# Side-chain and backbone recognition of a nucleotidyltransferase domain by a nanobody

A site made of a helix beside a β-strand poses two chemical problems: exposed side chains need covering, while backbone groups and acidic residues need polar partners to replace water. The target here, a nucleotidyltransferase domain-containing protein from Verrucomicrobiota, presented such a site to a nanobody binder. All structures and binding effects below were computed, and none was measured.

Target sequence: MPRISEKQRLQLIEALAAFKPAVIYLFGSFGTPSQHQGSDMDIAFLPSVATDPVACFRIAGELTELFGRQVDLVNLTQASTVFAKEVLRTGTPIAADSPALQQQFEMLTLADYARLNEERQAVLAS

Starting nanobody: QVKLQESGGGLVQPGGSLRLSCASSVPLGDNLNVGWYRQAPGKQRELVAGIVPGDITAYADSVKGRFTISRDDAKNTVFLQMNSLTTEDTAVYYCNAQLVENGRISVYWGQGTQVTVSS

Computed backbone of the complex, before any changes:
């Protein structure tokens, strides 16, 4: 079962088009059995071009109006490794213009997360 | 949670001016983007003006040269100065805040303030 309608999917693709995203994820509880009426729509994307803060402002506002609910929008190039790992853990790719770049991002995120855990284990052992 | 309180709306004659205020429950800082949307009866809500950290601003074409957005970090408040108003500016104006944390943008809306331009 798709977590969002085809109309919603196309609306997200069009809204984020200026950032030429390699992949867009829907993450969190929206479109899952855990969803409730107040649930945020949590969207993450991997841009392939530089993102302008004014453009992000316009797009985030547009998405909230478009879907009639709170929308959280995550630029994965600016996300912490821990948060990017959470997006991968709970998220579903809903569009992927570049599956190769998506796969590279996912592998690098998991590798960075594993390295972060090694550093944490060294600190905790001290 | 960001809470927003708009004020400054009202009735004004064509050619007049109003100043809208949006007070934020959190500091504006370097990670809160704030702006104004408006919605006229029967129309979709549209962006009017936005201000991001570094005082970088953007305006809808229909308001450029007439409206000015600004921020006062000490008061946690963003202002929209609206000059040379026309009946086409009649709408409910909504404050919109977008908190940016580690690439995550969380969007918050105010309740809206009515602006009516009529003779």
């Amino acid at each position: 079962m798709p977590r969002i309608s085809e109309k919603q999917r196309l609306q997200l693709i069009e809204a984020l088009a200026a950032f030429k995203p390699a992949v867009i994820y829907l993450f969190g509880s929206f479109g899952t059995p855990s969803q409730h009426q107040g649930s945020d729509m949590d969207i993450a994307f991997l841009p392939s071009v530089a993102t302008d803060p004014v453009a992000c402002f316009r797009i985030a506002g547009e998405l909230t109006e478009l879907f009639g609910r709170q929308v959280d929008l995550v630029n994965l190039t600016q996300a912490s490794t821990v948060f990017a790992k959470e997006v991968l853990r709970t998220g579903t790719p809903i569009a992927a213009d570049s599956p190769a770049l998506q796969q590279q991002f996912e592998m690098l995120t998991l590798a960075d997360y594993a390295r972060l855990n090694e550093e944490r284990q060294a600190v905790l052992a001290s | 949670q960001v809470k927003l309180q708009e004020s400054g709306g009202g009735l004004v004659q064509p050619g007049g001016s109003l100043r809208l205020s949006c007070a934020s429950s959190v500091p504006l800082g370097d990670n809160l983007n704030v702006g104004w949307y408006r919605q006229a009866p029967g129309k979709q809500r549209e962006l009017v003006a936005g201000i991001v950290p570094g005082d970088i601003t953007a305006y809808a074409d229909s308001v450029k040269g007439r409206f000015t957005i600004s921020r006062d970090d000490a008061k946690n408040t963003v202002f929209l100065q609206m000059n040379s108003l026309t009946t086409e500016d009649t709408a409910v104006y909504y404050c919109n805040a977008q908190l940016v944390e580690n690439g995550r943008i969380s969007v918050y809306w105010g309740q809206g303030t009515q602006v009516t331009v009529s003779s």

Residues are numbered sequentially along each chain, not by an antibody scheme.

## 1. Asn33 to His and Val34 to Met

In the binder's CDR1, Asn33 lay against target Phe57, which Val34 only grazed. With both changed, predicted affinity was much higher, and this mutant became the best design so far. His33 and Met34 made much the same contacts as their predecessors, leaving the gain unexplained.

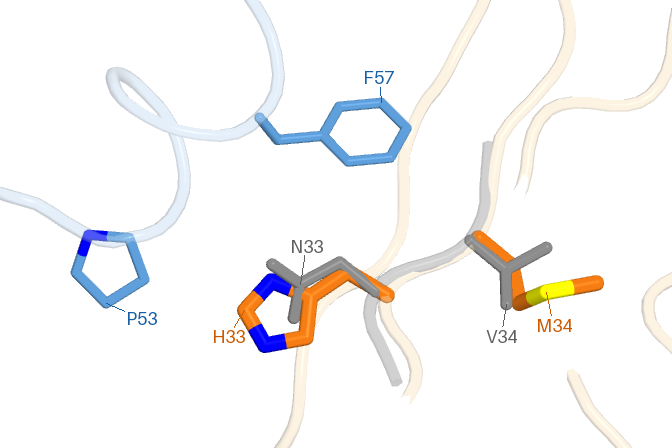
Asn33 to His and Val34 to Met near target Pro53 and Phe57, with old side chains gray, new ones orange and target residues blue. Dashes in these pictures mark polar contacts in a single prediction; the discussion ignores those that don't recur across predictions.

## 2. Gly103 to Phe and Ile105 to Tyr

In CDR3, Gly103 and Ile105 formed backbone hydrogen bonds with target Asn75 and Leu73, respectively, and Ile105 also rested on Leu73. The calculation strongly disfavored the double change, and it was dropped. No reliable binding geometry emerged; either larger side chain might have disturbed the backbone pairing.

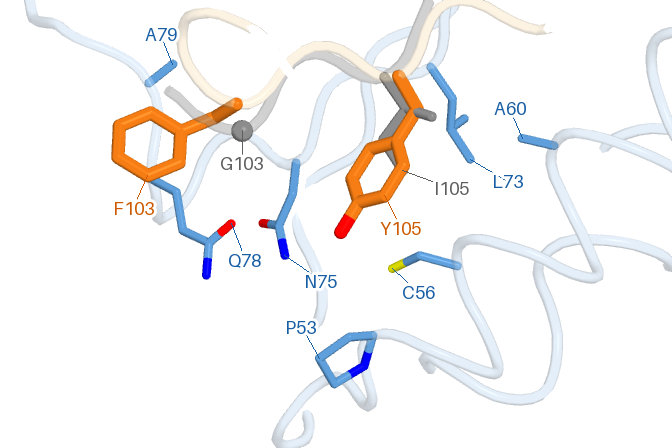
Gly103 to Phe and Ile105 to Tyr near target Leu73, Asn75 and Gln78.

## 3. Val52 to Pro and Val107 to Ile

Val52 in CDR2 touched target Pro53 and Phe57, while Val107 in CDR3 met target Ala60 and hydrogen-bonded through its backbone to Gln70. The changes were predicted to destabilize the complex greatly, so both valines stayed. The mutant could not be placed with confidence, and the two effects could not be separated.

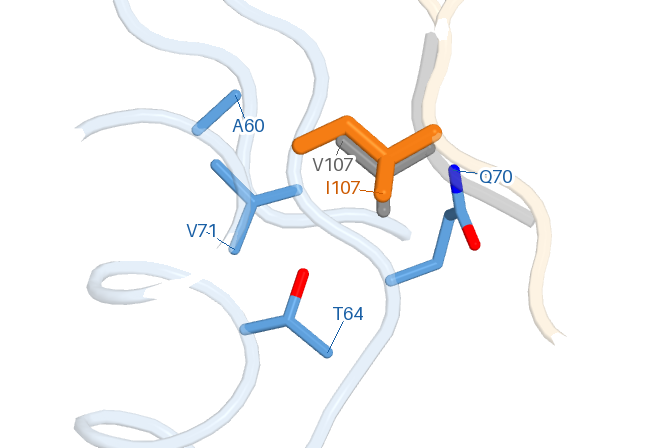
Val107 to Ile near target Ala60, Thr64 and Gln70.

## 4. Val107 to Lys

Binder Val107, next to target Ala60 and Gln70, was changed alone. Predicted affinity was much lower, and valine was retained. There was no dependable model of the complex, but a long, charged side chain probably fitted poorly against the small, nonpolar Ala60.

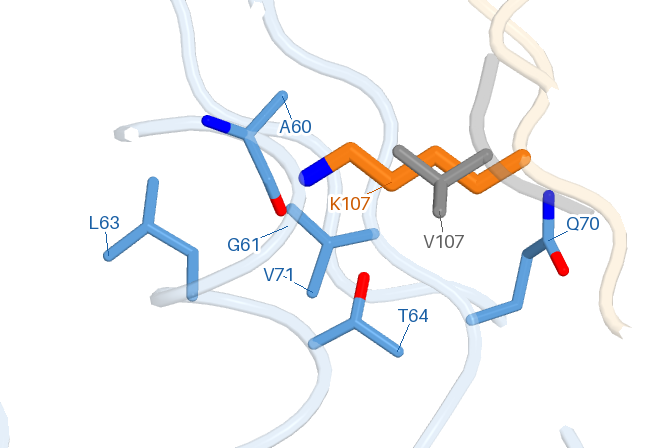
Val107 to Lys, laid onto the earlier design's pose near target Ala60, Thr64 and Gln70.

## 5. Gln98 to Phe and Val107 to Asn

Gln98 in CDR3 lay against target Phe57 and hydrogen-bonded to its backbone, while binder Val107 covered target Ala60. This mutant was heavily disfavored and set aside. Its position on the target was uncertain. Losing the amide at 98, adding polarity at 107, or both could have been responsible.

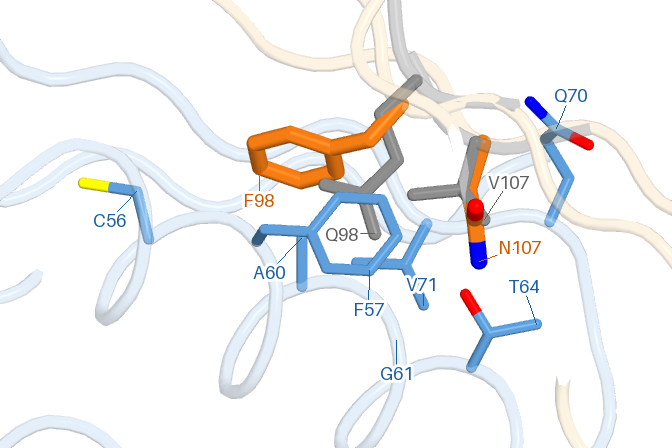
Gln98 to Phe and Val107 to Asn, laid onto the earlier design's pose near target Phe57, Ala60 and Gln70.

## 6. Gln98 to Ile

Here only binder Gln98, the partner of the target Phe57 backbone, was replaced. A large drop in predicted affinity ruled out the change. No credible pose remained, plausibly because the isoleucine side chain cannot hydrogen-bond.

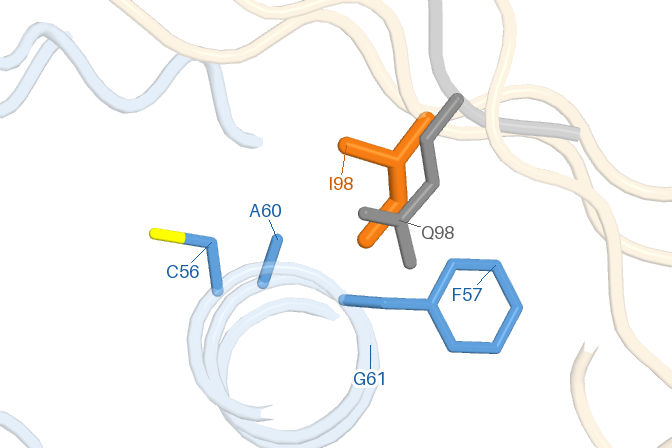
Gln98 to Ile, laid onto the earlier design's pose near target Cys56 and Phe57.

## 7. Ile105 to Tyr

Binder Ile105, which touched target Leu73 and paired with its backbone, was now changed alone. Tyrosine was predicted to stabilize the complex and was carried forward. It kept the backbone bond and reached target Cys56 and Ala60, suggesting that the ring filled space between strand and helix. Binder Ala58 also gained contact with target Val54, and binder Asn102 with target Ala79 and the Ser80 backbone. This pointed to Phe103 as the likely liability in mutant 2.

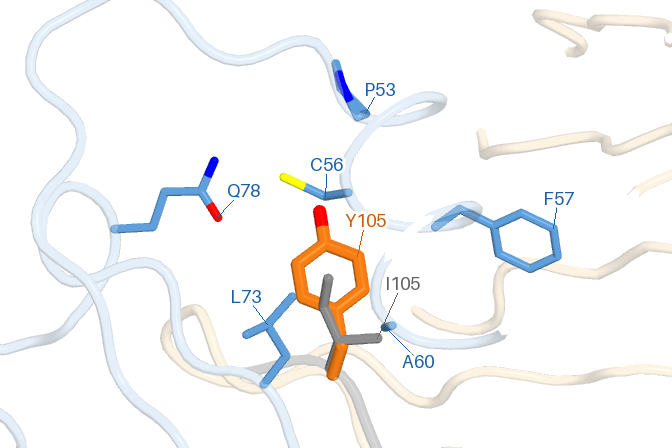
Ile105 to Tyr near target Cys56, Ala60 and Leu73.

## 8. Asn102 to Val and Gly103 to Phe

Asn102 in CDR3 sat against target Ala79, Ser80 and Phe83, hydrogen-bonding to Ser80; neighboring Gly103 paired with target Asn75. Predicted affinity fell far below that of the best design so far, and neither change was kept. The binding mode was unresolved. Phe103 was again suspect, although losing the Asn102 amide may have contributed.

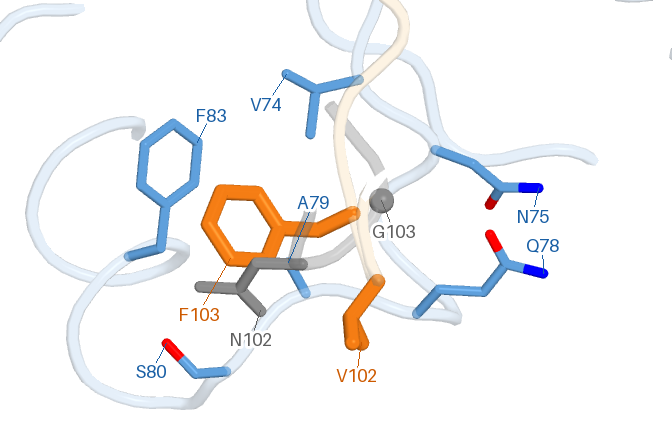
Asn102 to Val and Gly103 to Phe near target Asn75, Ser80 and Phe83.

## 9. Tyr105 to Phe and Tyr108 to Phe

Binder Tyr105 contacted target Cys56, Ala60 and the Leu73 backbone, whereas binder Tyr108 merely brushed target Gln70. Removing both hydroxyls was strongly disfavored, so the tyrosines remained. Phe105 held the backbone bond and touched Cys56 and Leu73 but not Ala60, while binder Asn102 lost its Ala79 contact and Ser80 hydrogen bonds. The Tyr105 hydroxyl may have helped seat the loop, but its role was not isolated.

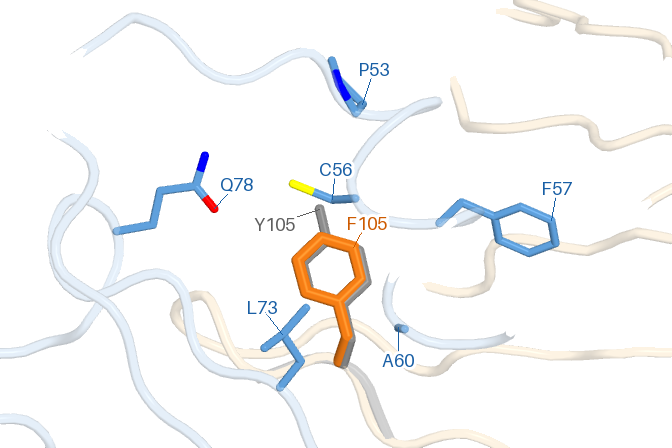
Tyr105 to Phe near target Cys56, Ala60 and Leu73.

## 10. Asn102 to Asp

This change put a charge on binder residue 102, beside target Ala79, Ser80 and Phe83. Predicted affinity was essentially unchanged, and asparagine stayed. Aspartate reproduced the packing and Ser80 hydrogen bonds, probably because it has a similar shape and also accepts hydrogen bonds. Elsewhere, binder Ala58 lost contact with target Val54.

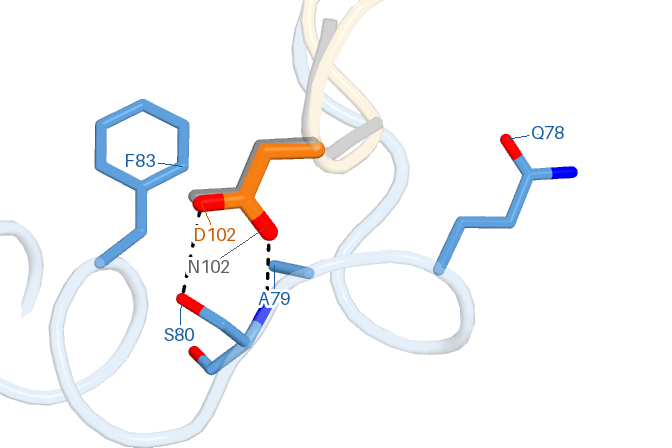
Asn102 to Asp near target Ala79, Ser80 and Phe83.

## 11. Pro53 to Asn

The binder's Pro53, in CDR2, had no consistent contact with the target. The calculation favored asparagine, making this the best design so far. Asn53 only skimmed the target's own Pro53, but binder Val52 gained contact with target Phe57, and binder Gly103 added a backbone bond to target Gln78. The benefit was probably indirect, perhaps from freeing the CDR2 backbone.

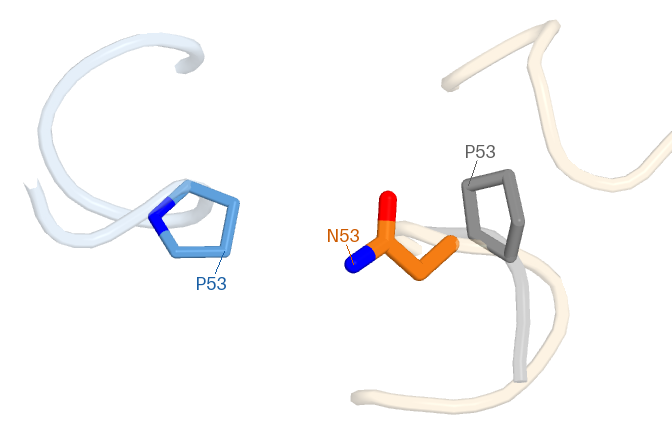
Binder Pro53 to Asn near target Pro53.

## 12. Gly103 to Leu

Binder Gly103 now paired with the backbones of target Asn75 and Gln78. Leucine was predicted to destabilize the complex severely and was rejected. It touched Gln78 and Ala79, but the pairing vanished, as did the hydrogen bonds from binder Asn102 to target Ser80. New framework contacts did not compensate. As with phenylalanine, bulk here apparently prevented a close backbone approach.

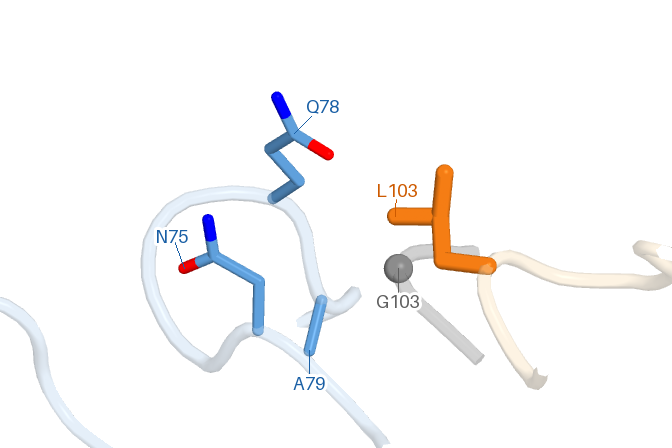
Gly103 to Leu near target Asn75, Gln78 and Ala79.

## 13. Asn96 to Pro

Asn96, at the base of CDR3, made only marginal contact with target Phe57. The mutant had much lower predicted affinity and was discarded. Pro96 lay against Phe57, but the binder Gln98 hydrogen bond shifted from target Phe57 to Cys56, and binder Asn102 and Tyr105 lost target Ala79 and Ala60, respectively. Proline, rigid and lacking a backbone NH, may have distorted the loop.

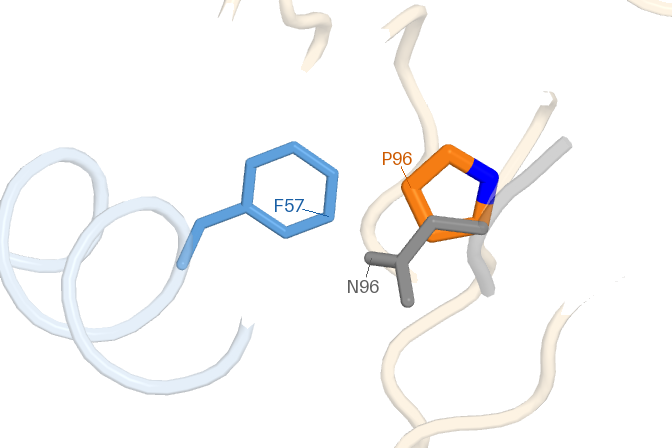
Asn96 to Pro near target Phe57.

## 14. Gln98 to Lys

Binder Gln98 still touched target Phe57 and bonded to its backbone. Lysine was sharply disfavored by the calculation, so glutamine was kept. No trustworthy pose was found. Since lysine can donate hydrogen bonds, the position seemed to need the shape or neutrality of the amide as well.

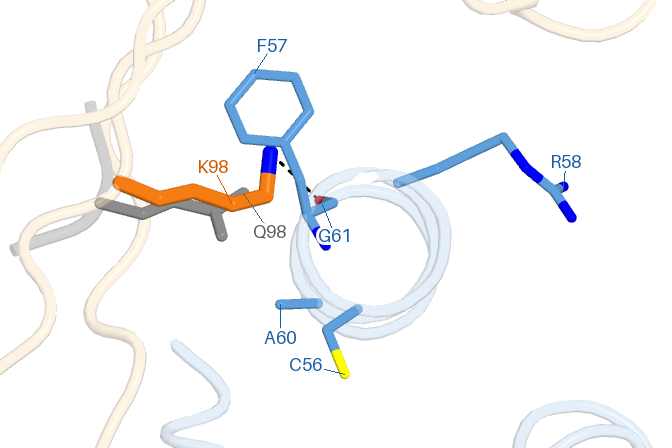
Gln98 to Lys, laid onto the earlier design's pose near target Phe57 and Arg58.

## 15. Gly50 to Asn and Val107 to Asn

Gly50 in CDR2 scarcely reached target Phe57; binder Val107 touched target Ala60, its backbone now bonded to Asp72. Together the changes greatly lowered predicted affinity and were not adopted. Asn50 met Phe57, and Asn107 hydrogen-bonded to target Ala60, Gln70 and Val71. However, binder Tyr37 and Trp109 lost hydrogen bonds to target Arg58 and Thr64, and binder Tyr105 lost its packing against Leu73. Either asparagine could have shifted the interface.

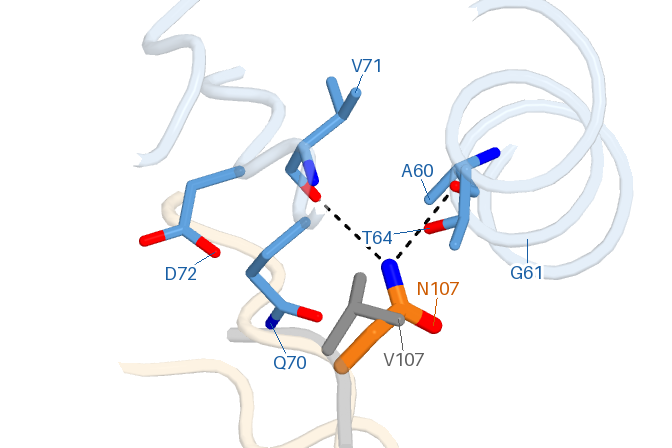
Val107 to Asn near target Ala60, Gln70, Val71 and Asp72.

## 16. Ala58 to Tyr

Ala58 in CDR2 was only just in contact with target Val54. The calculation was about indifferent to tyrosine, and alanine remained. Tyr58 rested on Val54, and binder Leu47 reached target Phe57, suggesting that extra packing in this area was worth little.

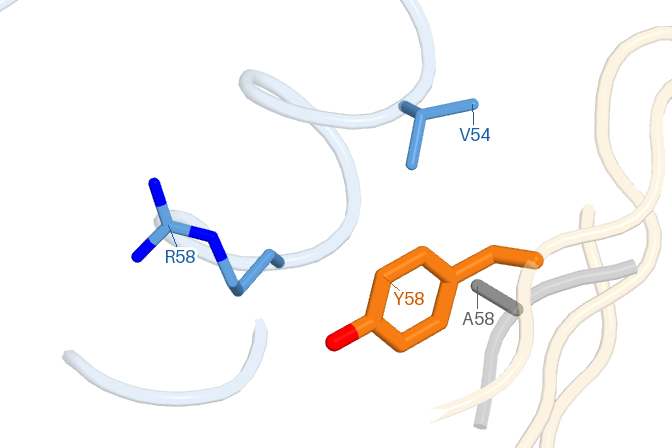
Binder Ala58 to Tyr near target Val54 and Arg58.

## 17. His33 to Asn

Binder His33, lying against target Phe57, was returned to its starting identity. Predicted affinity stayed about level, and histidine was retained. Asn33 made the same contact. Met34 therefore probably accounted for the gain in mutant 1, perhaps through packing within the nanobody, although this reversal was made in a later background.

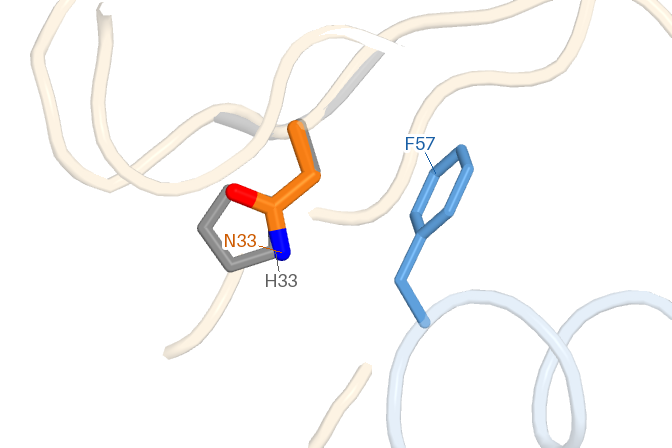
His33 to Asn near target Phe57.

## The best design and what the target favored

Mutant 11 was the best overall, carrying Asn33 to His, Val34 to Met, Pro53 to Asn and Ile105 to Tyr. Its predicted affinity was much higher than that of the starting nanobody, and its interface was modelled with confidence.

Final sequence: QVKLQESGGGLVQPGGSLRLSCASSVPLGDNLHMGWYRQAPGKQRELVAGIVNGDITAYADSVKGRFTISRDDAKNTVFLQMNSLTTEDTAVYYCNAQLVENGRYSVYWGQGTQVTVSS

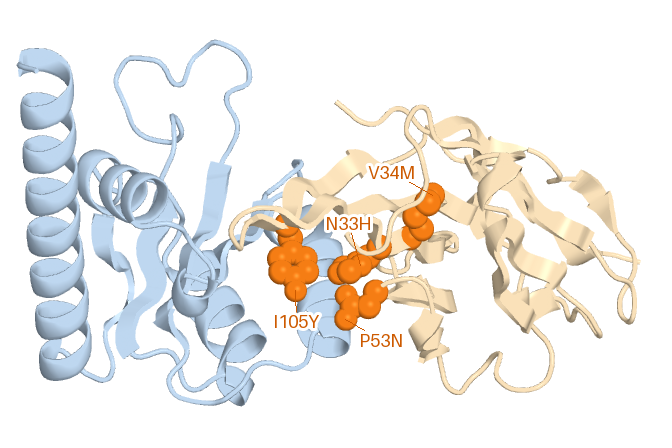
The final complex, with the target pale blue, the binder pale orange and side chains that differ from the start as orange spheres.

The predictions favored a CDR3 paired closely with the target backbone at Leu73, Asn75 and Gln78. This went with glycine at binder position 103, asparagine or aspartate at 102 facing target Ser80, and tyrosine at 105 reaching the helix. Binder Arg104, never varied, formed salt bridges with target Asp42 and Asp72.

Along the helix, the calculation preferred a neutral amide, binder Gln98, at target Phe57 and a compact nonpolar side chain, binder Val107, at target Ala60. Binder residues 33 and 52 also covered Phe57, with framework Tyr37 and Trp109 bonding farther along, while Asn53 and probably Met34 seemed to help indirectly. The predictions argued against bulk at 103, proline at 96, isoleucine or lysine at 98, lysine at 107, and new contacts gained at the cost of established hydrogen bonds.